Side-chain preferences of a minibinder against GreA

The target is transcription elongation factor GreA: MSADPRKRLEEEIQALEKELREELPRALKTAAALGDLSENADYQAARERQDLVKARLAQLKQRLADLSLINFDKIPRDRISLGSTVLLLDVDKNEEITYKLVTSEDANVGQGLISTTSPIGRSLLNKREGDTVEVRIPSGVRTFEILRFSTMHDPQN

The starting design is a 63-residue helical minibinder: LEFEINRMYEQFLEVMKRWPDDEELQGIKEDVERFYQNFFLKGAIDFEQMASFQRIIDEHLAR

Folding the sequences together gives this model.
């Protein structure tokens, strides 16, 4: 299941905000209502969770703000771009490979997340289904065919 | 820079072909391959590692 990183962040933020707004105040009130703040395992646990949730929320909100600086309206719908998921055929090996184009900060080779600024990522930008991409490598030229892609605009990307 | 990295890897393949049993070249083979894969997929470059590889390659090319 591919996940929209903005949607995933928003969902986690909403869950943590609910915990901070509803569950933790109730837990603190319940613990305090036992009358003894030095009976503090439950109170201390709730306070520690509250602090952790606040710190995590700040981290997630900063990341969401960073993602929001990406100009979504400039992302084309009809060609490979930042955030696109691309199914390639490696013509030389007759193997299918799936990559997702991300920023360099988010690139992760083991998860198939490639940078838009890398040699393979640059060669894929602005291409379409059925295009052939030739990338120079030390052993010659490696040829890929673009079988299909989806963009940030597609709900299943 | 992409030209220099591709050239380095071409040179590495050349010295590996000429000296297939060289212990030093075999010792860096996995590191050179990982270096190139990181560059090709992520655009990531460890310049100190690249310089180290190039020094070893140049020593063998000079033979």
């Amino acid at each position: 299941m591919s996940a929209d990183p903005r949607k995933r962040l928003e969902e986690e933020i909403q869950a943590l905000e609910k915990e901070l707004r509803e569950e933790l105040p109730r837990a603190l009130k319940t613990a305090a209502a036992l009358g003894d703040l030095s009976e503090n395992a439950d109170y201390q646990a709730a306070r520690e969770r509250q602090d952790l949730v606040k710190a995590r929320l700040a981290q997630l909100k900063q990341r969401l703000a960073d993602l929001s600086l990406i100009n979504f309206d400039k992302i084309p719908r009809d060609r490979i771009s930042l955030g696109s998921t691309v199914l390639l055929l490696d013509v030389d090996k007759n193997e299918e490979i799936t990559y997702k184009l991300v920023t360099s900060e988010d690139a992760n080779v083991g998860q198939g997340l490639i940078s838009t600024t890398s040699p393979i990522g640059r060669s894929l930008l602005n291409k379409r289904e059925g295009d052939t991409v030739e990338v120079r490598i030390p052993s010659g030229v490696r040829t890929f065919e673009i079988l299909r892609f989806s963009t940030m605009h597609d709900p299943q990307n | 820079l992409e030209f220099e990295i591709n050239r380095m890897y071409e040179q590495f393949l050349e010295v590996m072909k000429r000296w297939p049993d060289d212990e030093e070249l075999q010792g860096i083979k996995e590191d050179v391959e990982r270096f190139y894969q990181n560059f090709f997929l992520k655009g990531a470059i460890d310049f100190e590692q690249m310089a180290s590889f190039q020094r070893i390659i140049d020593e063998h090319l000079a033979r």

The site spans strands, loops and a stretch of helix in the C-terminal part of GreA. The binder's first helix lies against target Pro138, and its Glu2 forms a salt bridge with target Arg122. At the end of the second helix, binder Phe39, Phe40 and Leu41 meet a nonpolar surface that includes target Tyr99, Val109, Ile114, Pro119, Ile120 and Ile137. All structures and binding effects here are predicted by computation, and none is measured in a laboratory. Each design makes one binder mutation in the running best, initially the starting design.

The first design makes F40L in the second helix. Phe40 rests against target Pro119, Ile120, Val135 and Ile137, and its backbone hydrogen bonds to Ser118 and Ile120. The result is a large predicted gain, and this becomes the running best. Leucine gives up Val135 but keeps the rest, while binder Tyr36 now reaches target Ile137 and binder Leu41 reaches Ile120. The smaller side chain probably lets its neighbours settle closer.

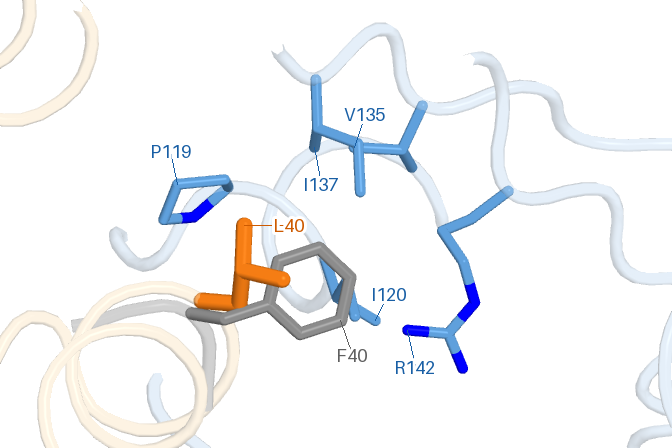
F40L, with the old side chain in gray, the new one in orange, and target Pro119, Ile120, Val135, Ile137 and Arg142 in blue. Here and below, any dashes link polar atoms that lie close in one sampled model; only those that persist from model to model count as bonds in the text.

E10A shortens a first-helix glutamate that lies against target Pro138. The design is predicted to bind better, and the mutation is carried forward. Alanine still touches Pro138. A methyl group may suit the nonpolar ring better than a charged side chain does, and alanine also favors a helix.

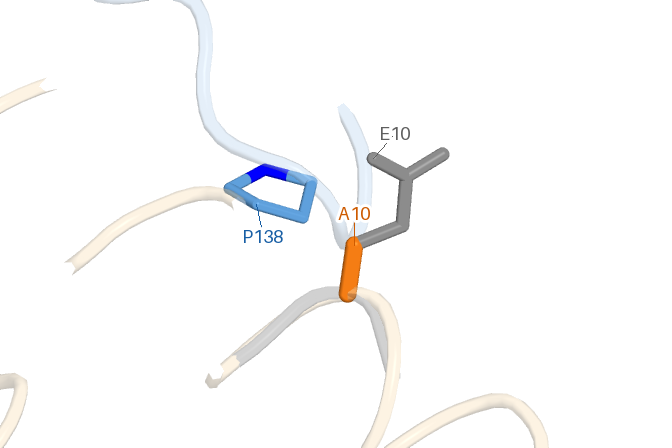
E10A beside target Pro138, with the old binder laid onto the new pose.

L41A trims the leucine ending the second helix, which contacts target Tyr99, Val109, Ile114 and Ile120. Binding is predicted to weaken greatly, so Leu41 stays. Alanine keeps the backbone hydrogen bonds to target Ser115 and Ser118 but no longer reaches Tyr99 or Ile120, suggesting that this hydrophobic patch needs a longer side chain to cover it.

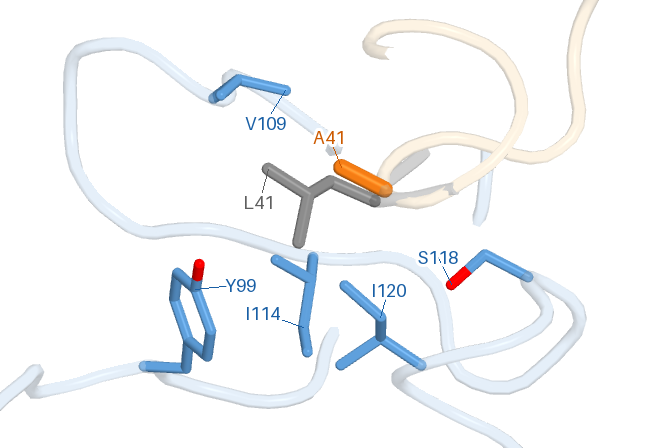
L41A among target Tyr99, Val109, Ile114, Ser118 and Ile120.

G43L adds a side chain in the loop after the second helix, where glycine only grazes target Ser118. By the model, this design is far less likely to bind, and it is set aside. The binder can no longer be placed reliably on the target. Leucine may crowd the site, or the turn may need backbone angles that favor glycine.

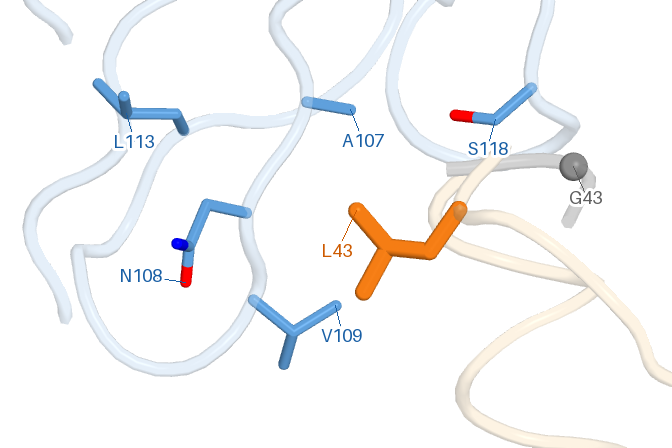
G43L laid onto the earlier design's pose, near target Ala107, Val109 and Ser118.

F39I replaces a second-helix ring that sits against target Pro119. The predicted loss is large, and Phe39 is retained. No dependable binding arrangement emerges. Aromatic rings stack well on proline, and the beta-branched isoleucine probably cannot supply the same flat surface.

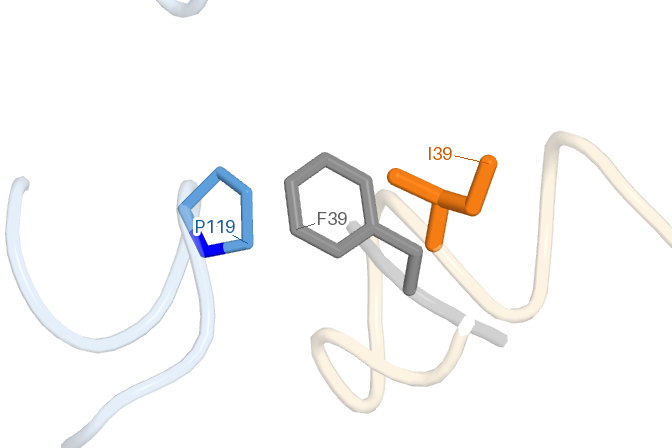
F39I beside target Pro119.

L40F puts phenylalanine back where leucine contacts target Pro119, Ile120 and Ile137. It is predicted to bind far worse, so Leu40 remains. The ring regains target Val135, but the backbone hydrogen bond to Ser118 disappears. Binder Leu13 also leaves target Pro138 and Ser139, and binder Tyr36 leaves Ile137. The extra bulk seems to hold both helices away from that target loop.

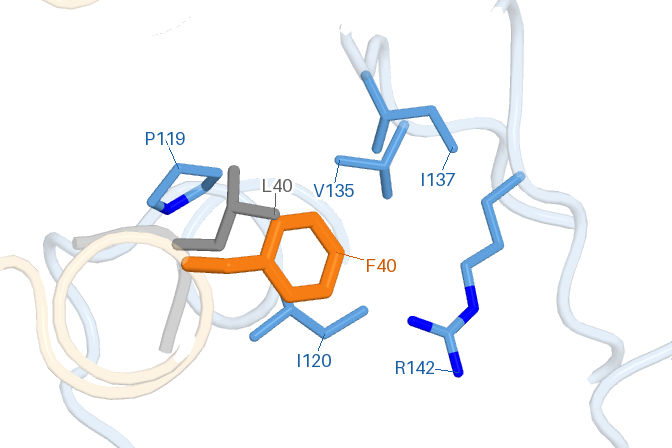
L40F among target Pro119, Ile120, Val135 and Ile137.

A51F enlarges a third-helix alanine that has no consistent contact with GreA. The mutation is expected to hurt and is dropped. Phenylalanine finds no lasting partner on the target either, so the contacts do not explain the loss.

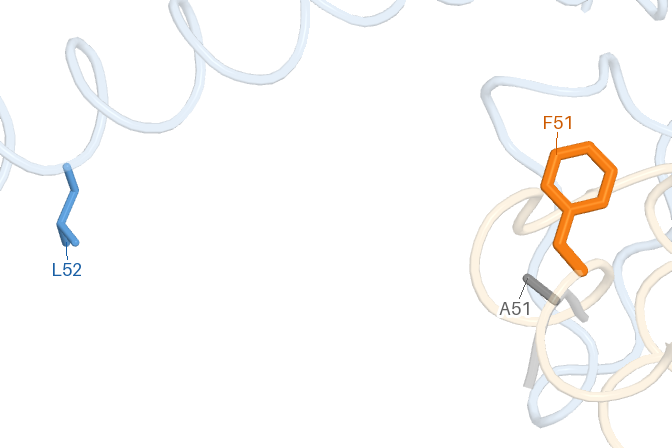
A51F with target Leu52.

F47R puts a charge in the third helix, where Phe47 touches target Ala55 and Gln59, outside the main site. This brings a large predicted loss, and the running best stands. The binder's position on GreA becomes uncertain. Arginine may disrupt nonpolar packing, either against the target or among the binder's own helices.

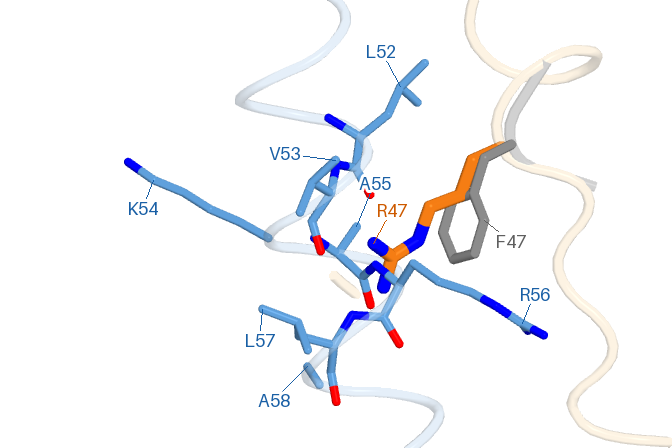
F47R laid onto the earlier design's pose, beside target Leu52 through Ala58.

N6D turns a first-helix asparagine touching target Pro138 into an acid. Predicted binding is about the same, and Asn6 stays. Aspartate keeps the proline contact, probably because its shape is so similar. Elsewhere, binder Leu1 meets target Lys54 and binder Phe47 meets Lys54 and Ala58, without evident benefit.

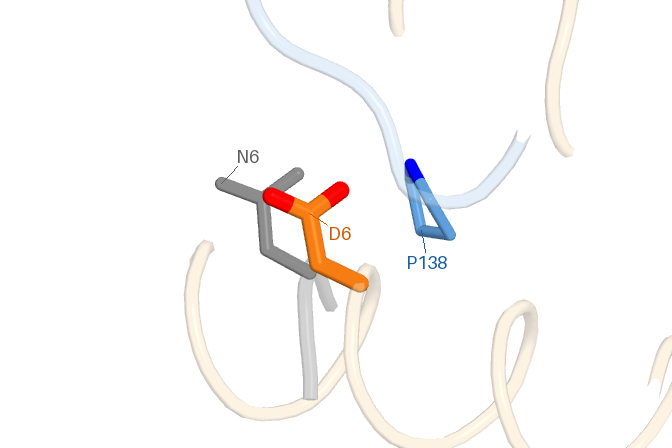
N6D beside target Pro138.

K42G removes the side chain of a loop lysine that leans on target Ala107 and Val109. This is predicted to strengthen binding, and the design becomes the running best. Glycine only brushes those residues and target Ser115 and Ser118, but the binder shifts and its Gln37 gains a hydrogen bond to target Arg142. A smaller, more flexible residue may let the loop turn in a way that seats the second helix better.

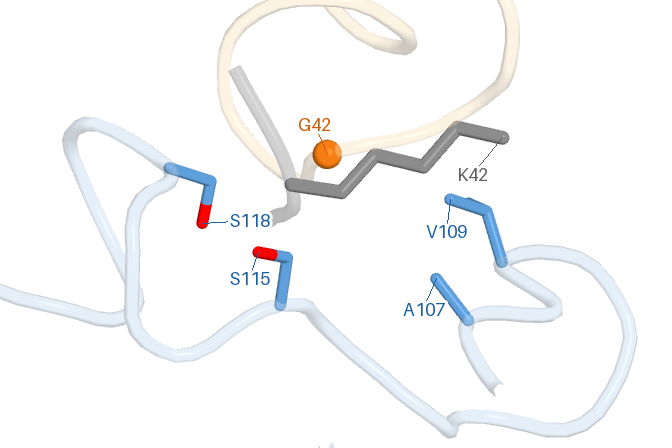
K42G near target Ala107, Val109, Ser115 and Ser118.

D58Q neutralizes a third-helix aspartate with no regular partner on the target. The predicted effect is negligible, and the mutation is not kept. Glutamine also makes no lasting contact, so this charge seems to matter little.

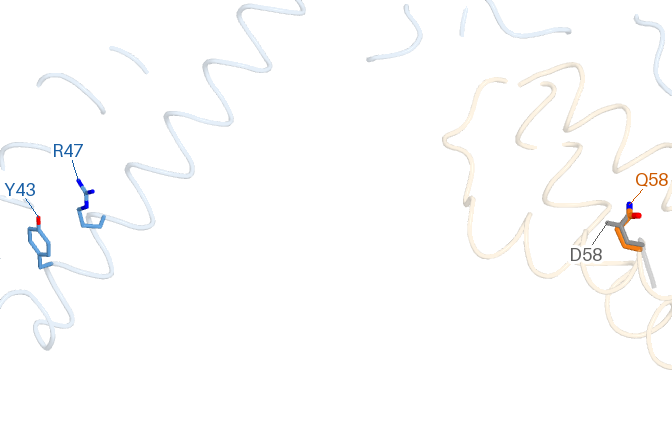
D58Q with target Tyr43 and Arg47.

E59H changes the neighbouring glutamate, which likewise has no firm contact with GreA. The design is expected to bind about as well as the running best, which stands. Histidine stays off the interface too, the likely reason that little changes.

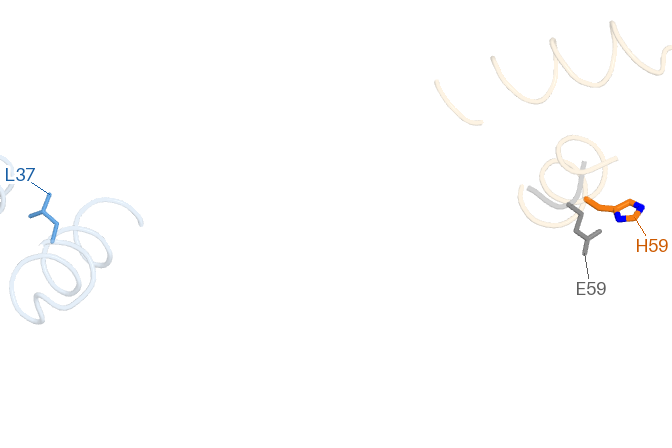
E59H with target Leu37.

M50F puts a ring in place of a third-helix methionine that does not reliably touch the target. There is no clear predicted gain or loss, and Met50 remains. Phenylalanine adds no stable contact, and either nonpolar residue appears acceptable.

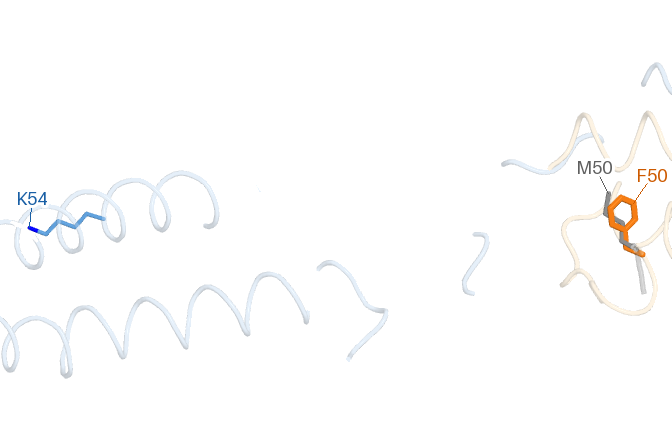
M50F with target Lys54.

F47I returns to Phe47, which in the current running best has no persistent target contact. Modelled binding holds level, and the mutation is not adopted. Isoleucine does not engage GreA either. Taken with F47R, this suggests a need for nonpolar character, perhaps for the binder's own fold, although arginine was tried before K42G shifted the binder.

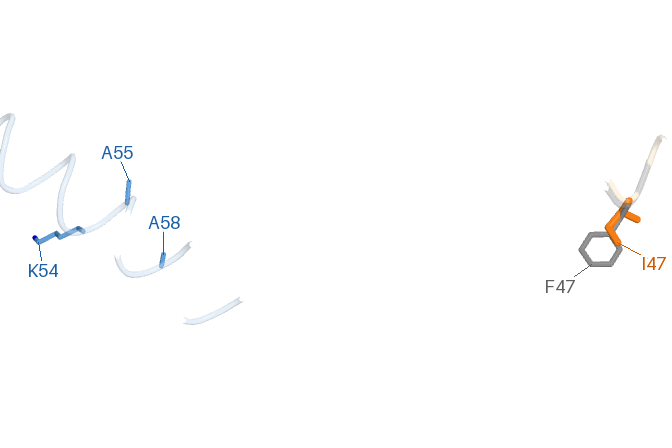
F47I near target Lys54, Ala55 and Ala58.

L1F alters the binder's N-terminal leucine, which has no settled contact with GreA. By the model, binding is about as likely as before, so Leu1 stays. The ring finds no fixed partner, as might be expected at a mobile chain end.

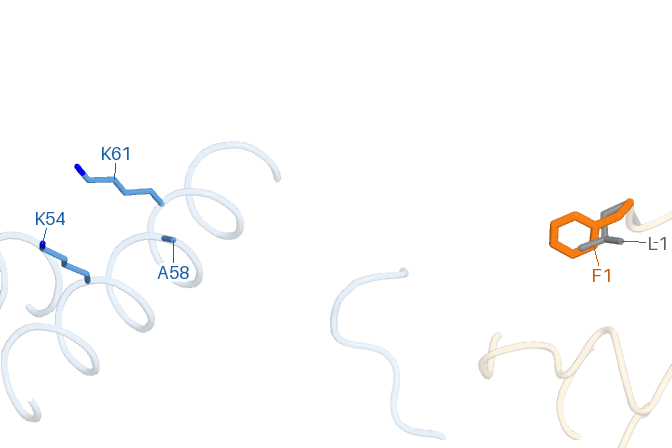
L1F near target Lys54, Ala58 and Lys61.

L40S places a small polar residue where leucine meets target Pro119, Ile120 and Ile137. The design is predicted to bind worse and is set aside. Serine preserves the backbone hydrogen bonds but loses Ile137. Binder Ala10 also leaves target Pro138, though binder Tyr9 picks up Ser139. Serine appears too small and polar for a space in which phenylalanine appears too bulky.

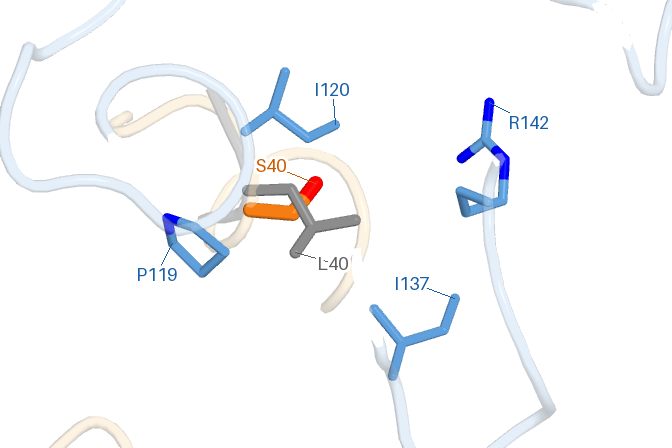
L40S among target Pro119, Ile120, Ile137 and Arg142.

L1W swaps the N-terminal leucine, still without a regular target contact, for tryptophan. Predicted binding is essentially unchanged, and the running best stands. Tryptophan gains no lasting contact, which again suggests that this position contributes little.

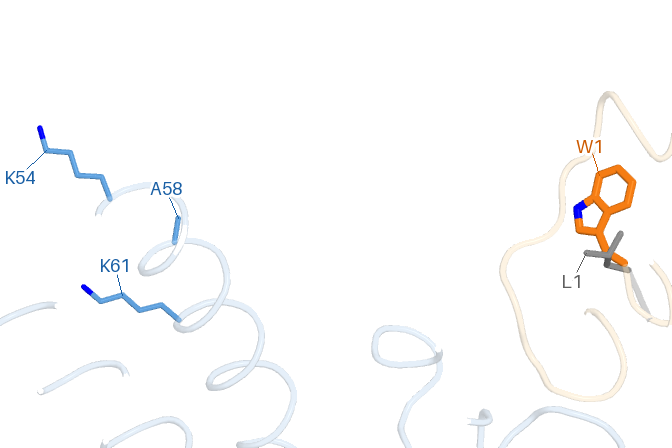
L1W near target Lys54, Ala58 and Lys61.

The best design overall carries F40L, E10A and K42G, and is predicted to bind far better than the start, with a confidently modelled interface: LEFEINRMYAQFLEVMKRWPDDEELQGIKEDVERFYQNFLLGGAIDFEQMASFQRIIDEHLAR

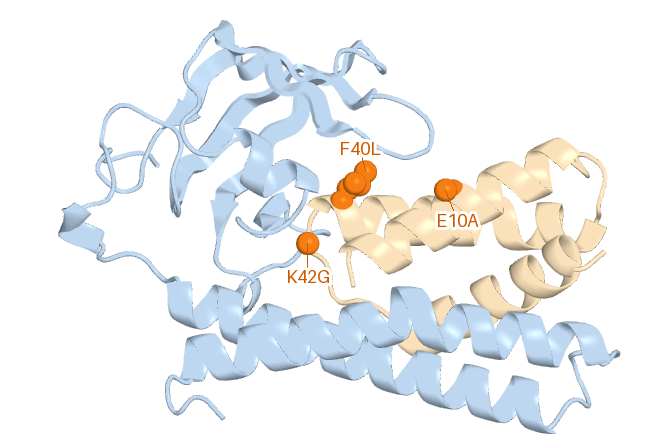
The final complex, with GreA in pale blue, the binder in pale orange and the side chains that differ from the start as orange spheres.

The predictions favor an interface carried by binder positions 39 to 41. Position 39 prefers an aromatic ring to isoleucine against target Pro119. Position 40 prefers a medium aliphatic side chain against target Pro119, Ile120 and Ile137, and position 41 needs leucine's reach across target Tyr99, Val109, Ile114 and Ile120. Backbone hydrogen bonds tie this segment to target Ser115, Ser118 and Ile120.

Around that core, the predictions favor glycine at binder positions 42 and 43, and a first helix close to target Pro138, with alanine over glutamate at position 10. Binder Glu2 and Gln37 add polar links to target Arg122 and Arg142, though neither is tested by mutation. The changes tried at binder positions 1, 6, 50, 58 and 59 make little predicted difference. The substitutions to avoid, by the model, are phenylalanine or serine at 40, isoleucine at 39, alanine at 41, leucine at 43, arginine at 47 and phenylalanine at 51.